The target is a ferritin-like diiron domain-containing protein from an unclassified cyanobacterium, possibly just one domain of it: MTDKENVEALNLDLEHEMSSIIRYLHHSFLVRGPIRGPLNAMFKAKAKSSMQHAIALGEKISALGGHPSVKIQTVYKCDGTPDTKEMLEKNLNAESAQLELYLKQHKQFENSTPLRQLLEQLIMNEVAHIEELEMYLREEAPVARTAGSAKR

The starting design is a minibinder of 89 residues: SDDLDFDDIAELFSLLFSLFYAVENGEDFSDLMRKIAKLASKNPEFKDYIEFFYEFFFGNDFSTSFFGDNADAADEAASFLRDILSSAR

Here is the predicted structure of the unmutated complex.
């Protein structure tokens, strides 16, 4: 792939990471209920992780002679009745779509060890995020709470 | 409260990243600051998003390695964002 094609691919990744920052921050501000503290912390940590990746992507794009994009790939509108399960599911779906994108690009970068290594960091991060979201979704189902109530 | 305008939030983040890049590159960012201040004044909820951005880039161990020779510009941008965060709505 040419440097121009690499820049285009990395800018798509950057735009998705920026969208992820907004989504996680928005959900962190909306979370309610008895596990609000841990969920707020998790969503903010994932927004911070996406911010770190956006910087790394921007630096690589600049090193390739490109311009880091400031476009946001997806604009999310939260429903008027935020539900913890809905937040977790929406983030899981978004992370899964990002993972599929990064796996495809990792194959496309077969001739560039530095770009493959960058994508491997993104991939491992997406996998860790998916696993944590799935853990919370399992806890939300049958016995997620102990403090004197059934499910919310 | 009211429906958040995600187009305005996306604009805010585009301006904040543009601010970051302008500081990093030693470029003028006075127009970016004006636009950010205008959005923040119209949308008090945006302070929470601005606070996240501020804490990430300028909170804690503010690293000159992000900004290199542009540390003075970074201090100006940080001061601007801090003023937004401390101002009454």
């Amino acid at each position: 792939m040419t440097d121009k094609e690499n820049v285009e691919a990395l800018n798509l990744d950057l735009e998705h990471e920026m969208s992820s920052i907004i989504r996680y921050l928005h959900h962190s501000f909306l979370v309610r209920g008895p596990i609000r503290g841990p969920l707020n912390a998790m969503f903010k940590a994932k927004a911070k992780s996406s911010m770190q990746h956006a910087i790394a992507l921007g630096e690589k794009i600049s090193a390739l002679g490109g311009h880091p994009s400031v476009k946001i790939q997806t604009v999310y509108k939260c429903d008027g009745t935020p539900d913890t399960k809905e937040m977790l599911e929406k983030n899981l779906n978004a992370e899964s779509a990002q993972l599929e994108l990064y796996l495809k690009q990792h194959k496309q970068f077969e001739n560039s060890t530095p770009l493959r290594q960058l994508l491997e960091q993104l991939i491992m991060n997406e996998v860790a995020h998916i696993e944590e979201l799935e853990m919370y979704l399992r806890e939300e189902a049958p016995v997620a709470r102990t403090a004197g109530s059934a499910k919310r | 409260s009211d429906d958040l305008d995600f187009d305005d939030i996306a604009e805010l983040f585009s301006l904040l990243f543009s601010l970051f890049y302008a500081v990093e590159n030693g470029e003028d960012f006075s127009d970016l600051m004006r636009k950010i201040a205008k959005l923040a004044s119209k949308n008090p909820e945006f302070k929470d998003y601005i606070e996240f951005f501020y804490e990430f880039f300028f909170g804690n161990d503010f690293s000159t390695s992000f900004f290199g020779d542009n540390a003075d510009a970074a201090d100006e941008a940080a001061s601007f964002l801090r003023d937004i965060l401390s101002s009454a709505r």

The site is mostly helical. One target stretch supplies L14, M18, I21, I22, L25, H26 and F29, another runs from K44 through M51 and I55 to E59, and a loop from P68 to K77 lies alongside. The binder meets this surface mainly with its first and third helices. All structures here are computed, and each verdict on binding comes from a prediction of interface quality, not a measurement. Every mutant is built on the best design so far, called the working design.

The first mutant carries L39I, F57L and G68A, and predicted binding is essentially unchanged. Binder positions 39 and 68 make no lasting contact with the target. F57 rests against target M51 and I55, while leucine reaches only M51, a loss that seems tolerable here. The starting sequence remains the working design.

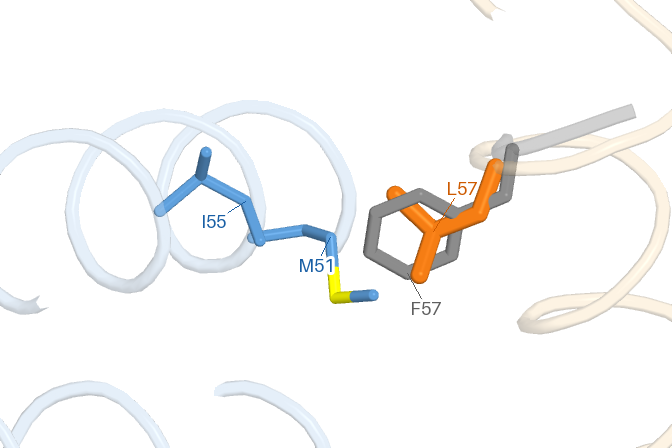
F57L beside target M51 and I55, with the old side chain in gray, the new one in orange and target residues in blue. In every panel, a dashed line is a polar contact in that particular model; the discussion ignores those that don't recur across predictions.

Combining I9V, F13Y and F56G is predicted to impair binding. Valine keeps the contact with target I22, but tyrosine at 13 loses target L25. Glycine removes a ring that lay across target K48, M51, Q52 and I55, plausibly the biggest cost.

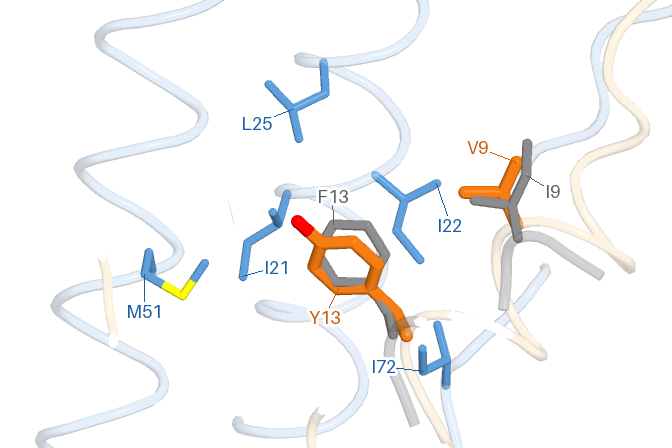
F13Y and I9V with target I21, I22 and L25.

With D3K, F17L and Y21L, computed binding goes down sharply. Binder F17 spans target M18, I21, M51 and A54, whereas leucine holds only M18. Leucine at 21 keeps target P68 but lets go of V70, and position 3 loses its faint touch on target K77. The smaller side chains probably leave this nonpolar surface underfilled.

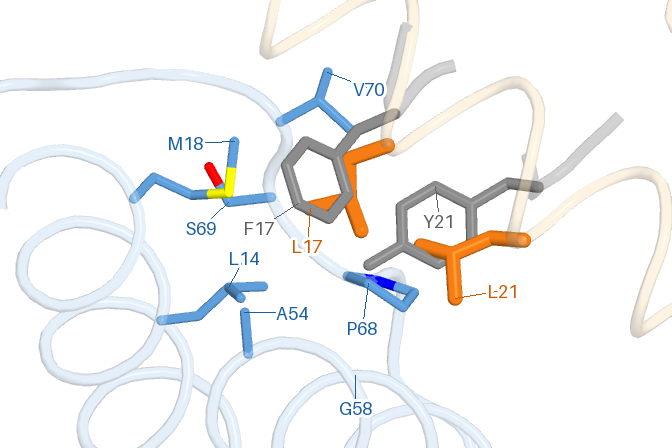
F17L and Y21L with target M18, A54, P68 and V70.

For F13Y, S14D and D48N, the predicted effect is strongly negative. The new residues at 13 and 48 keep their predecessors' partners. Binder S14, however, donates a hydrogen bond to the backbone of target V70, and aspartate loses it. A carboxylate is normally unable to donate such a bond and is costly to bury, making it the likeliest culprit.

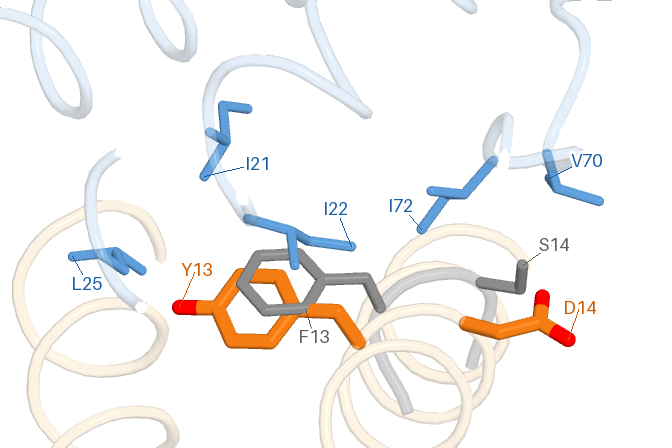
F13Y and S14D with target I21, I22, V70 and I72.

The modelled interface deteriorates under F13L, Y49F and F53L. Leucine at 13 trades target L25 for M18, and leucine at 53 settles against target M51. Phenylalanine at 49 stays by target L25 and F29 but lacks the hydroxyl that bonded to H26. That loss may matter, as may binder F17 slipping off target M51 and A54.

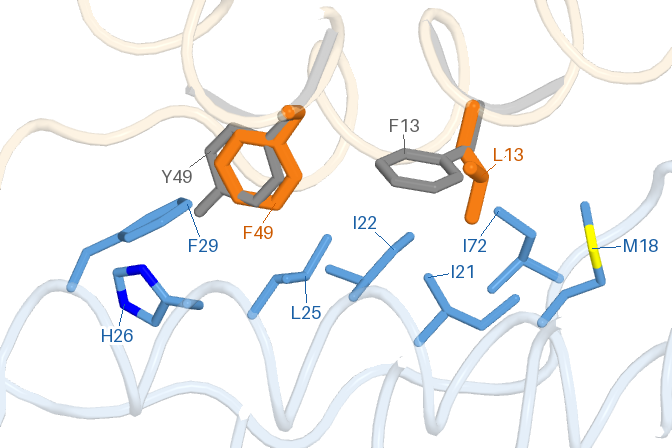
F13L and Y49F with target M18, L25, H26 and F29.

F6K, A10F and F56E together are predicted to impair binding severely. Binder F6 lies against target H26, Y76, K77 and C78, while lysine only grazes Y76. Phenylalanine at 10 adds target I22, and glutamate at 56 forms a salt bridge with target K48 but abandons M51, Q52 and I55. The ion pair seems poor payment for the lost packing.

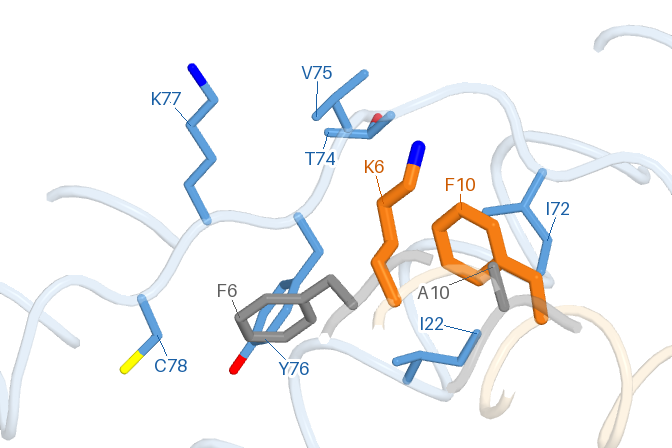
F6K and A10F with target I22, I72, Y76 and K77.

Next come D7M, D48Y and F56E, and computed binding falls steeply. Originally, binder D7 brushes target V75, D48 meets target F29, and F56 covers the patch around target M51. The mutant cannot be placed reliably, so its contacts offer no explanation.

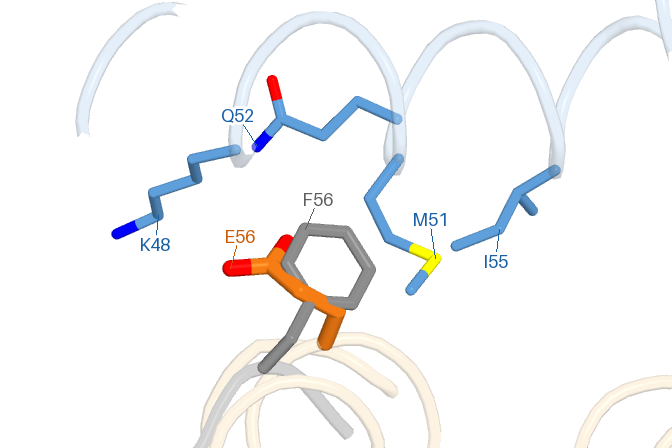
F56E with target K48, M51, Q52 and I55.

D48G, Y49Q and F52I have a large negative predicted effect. Again the binding position is uncertain. The mutations strip two rings from the third helix: Y49, by target L25, H26 and F29, and F52, among target L25, A47, K48 and M51. Losing both could well unseat the helix, and glycine may weaken it further.

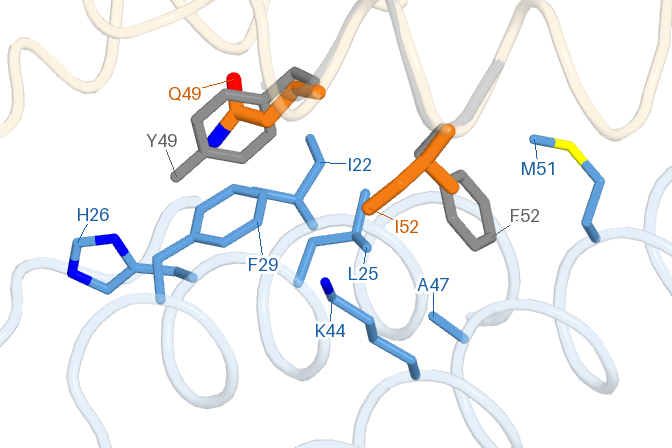
F52I and Y49Q, with the mutant overlaid on the working design's pose, near target L25, H26, F29 and M51.

With F6E, A10K and F56Y, the modelled interface improves. Glutamate gives up the broad contacts of F6 but hydrogen-bonds to the backbone of target V75. Lysine at 10 lies along target I72 and V75, and binder D3 gains a bond to the backbone of target G80, despite nearing the like-charged D79. Tyrosine keeps a ring at 56, though its only firm partner is target M51. Polar anchoring to the loop may explain the gain, but no mutation is tested alone. All three enter the working design.

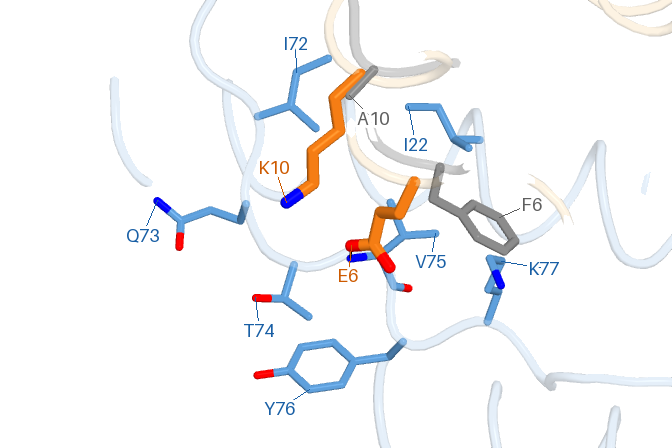
F6E and A10K with target I72, V75 and K77.

Adding Y21F, E24R and F53W is predicted to improve binding. Binder E24 sat near target E59, like charge against like, and arginine turns that into a salt bridge. Phenylalanine at 21 moves from target P68 and V70 to G58 and E59. Tryptophan reaches target M18 and M51, where F53 only skimmed M51. Better charge pairing and fuller packing probably both contribute, and these mutations are carried forward too.

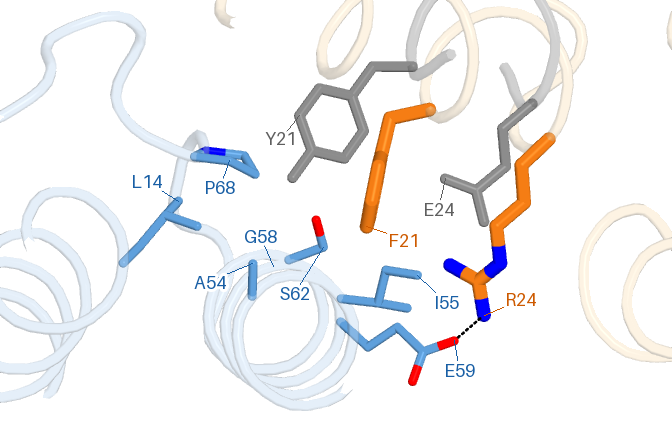
Y21F and E24R with target G58, E59 and P68.

Computed binding goes down heavily with D2N, F17M and F66V. Position 2 is clear of the target either way. Binder F17 now touches target L14, M18 and A54, of which methionine keeps only M18, and valine at 66 loses target I55. As with leucine earlier, a flexible chain at 17 appears unable to replace the ring.

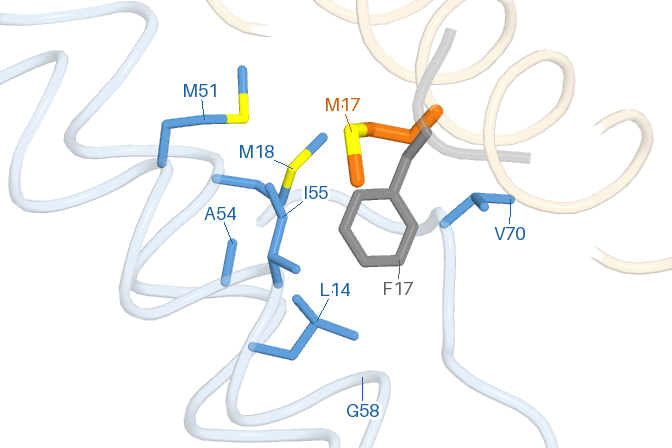
F17M with target L14, M18 and A54.

The modelled interface deteriorates badly with K10I, F52I and F57M. Isoleucine at 10 keeps target I72 and adds V75, and methionine at 57 retains target M51 and I55. Isoleucine at 52 keeps target L25 but swaps I21, A47, K48 and M51 for F29 and K44, suggesting that it cannot fill the space between the target helices. Binder E6 also loses its hydrogen bond.

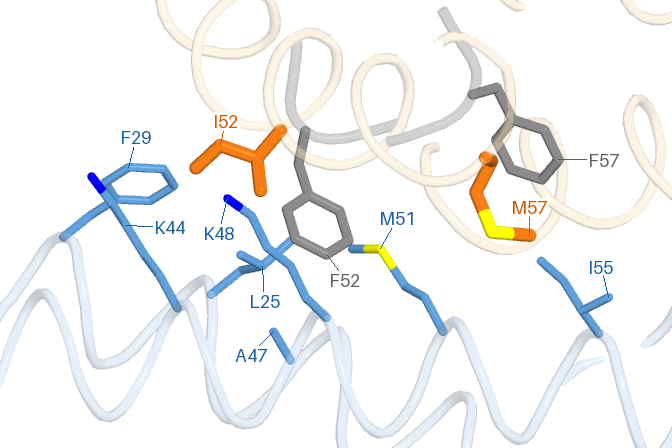
F52I and F57M with target L25, F29, K44, M51 and I55.

For E6Q, R24G and F66K, the predicted effect is negative. Glutamine preserves the bond to target V75. Glycine erases the salt bridge to target E59, and lysine at 66 leaves target I55 for a glancing contact with E59, so these two mutations are the likelier causes.

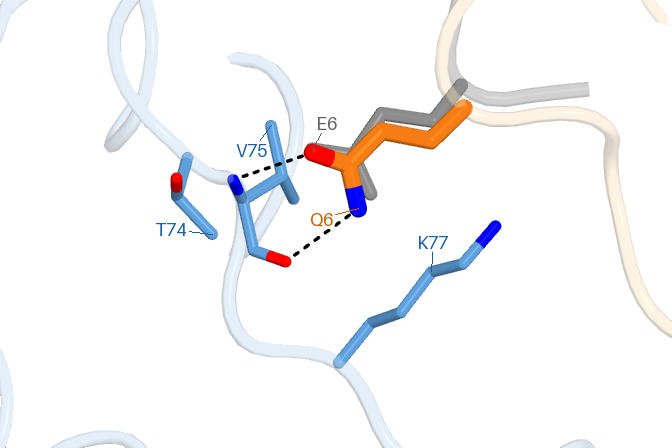
E6Q with target T74, V75 and K77.

D48W, Y49L and Y56A are predicted to impair binding greatly. Tryptophan adds target L25 to the F29 contact, but leucine at 49 loses target H26 and F29 and hardly reaches L25. Alanine keeps only target M51, where Y56 now also covers K48 and I55. Extra bulk at 48 apparently cannot make up for the missing tyrosines.

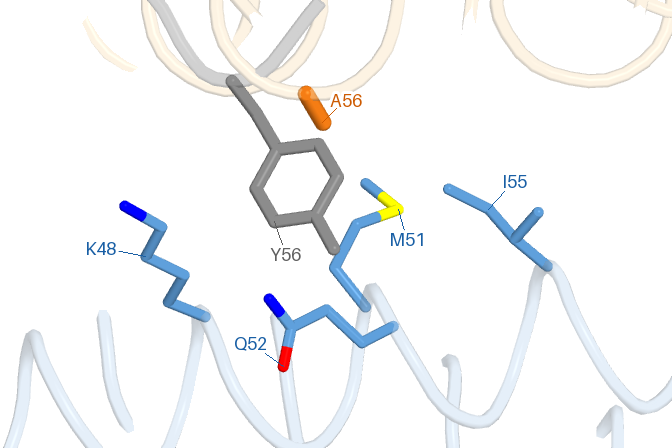
Y56A with target K48, M51 and I55.

With L4A, F17V and F62V, computed binding goes down. Alanine loses the hold of binder L4 on target H26 and K77, and valine at 62 no longer reaches target I55. Valine at 17 keeps target M18 and finds V70 but loses L14 and A54. All three side chains shrink, and the cost may be shared.

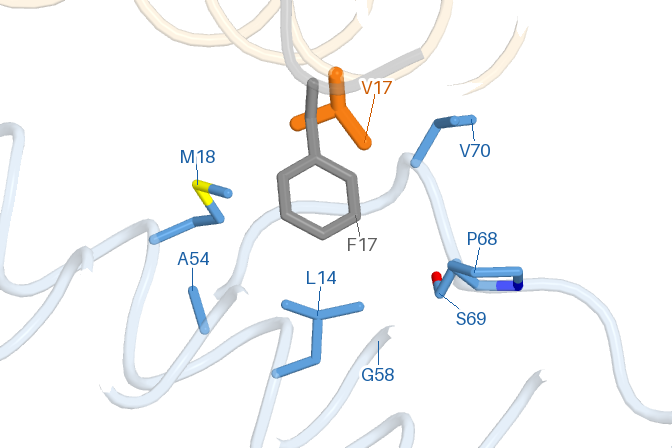
F17V with target L14, M18, A54 and V70.

When F17V comes with D48I and F57V, the modelled interface deteriorates markedly. Valine at 17 makes the same trade as before, isoleucine at 48 still meets target F29, and valine at 57 loses target I55. The contacts do not readily explain the steeper fall, though two more β-branched residues could strain the third helix.

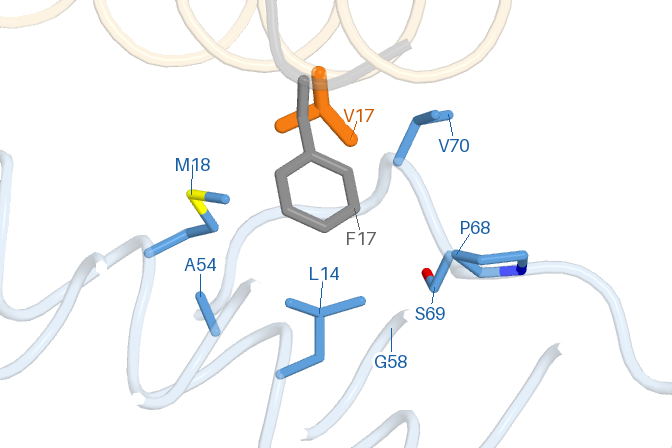
F17V, here from the mutant with D48I and F57V, near target L14, M18, A54 and V70.

The best design overall carries F6E, A10K, Y21F, E24R, F53W and F56Y. Its modelled interface is confident, and its predicted binding is far better than that of the starting design: SDDLDEDDIKELFSLLFSLFFAVRNGEDFSDLMRKIAKLASKNPEFKDYIEFWYEYFFGNDFSTSFFGDNADAADEAASFLRDILSSAR

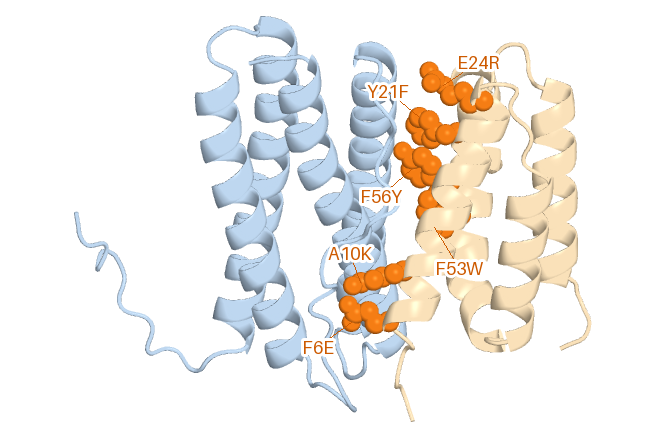
The final complex, with the target in pale blue, the binder in pale orange and side chains that differ from the start as orange spheres.

Because mutations came in groups, the lessons for single positions are inferences. The predictions favor an aromatic core over the target's nonpolar helices: binder F13 against M18, I21 and I22, F17 against L14, M18 and A54, and F52 between L25 and M51. Binder Y49 adds both a ring and a hydrogen bond to target H26. The surface around target M51 and I55 suits large side chains such as binder W53, Y56, F57, F62 and F66, although leucine seems tolerable at 57.

At the edges, the predictions favor well-placed polar groups: serine at 14 and glutamate at 6 for the backbone of target V70 and V75, lysine at 10 along target I72, and arginine at 24 opposite target E59. They argue against trading the rings at 17, 49, 52 or 56 for smaller or non-aromatic side chains, and against acids at 14 or 56. Aspartate is the safest choice at 48, since every mutant replacing it is predicted to bind far more weakly, though other mutations may be responsible.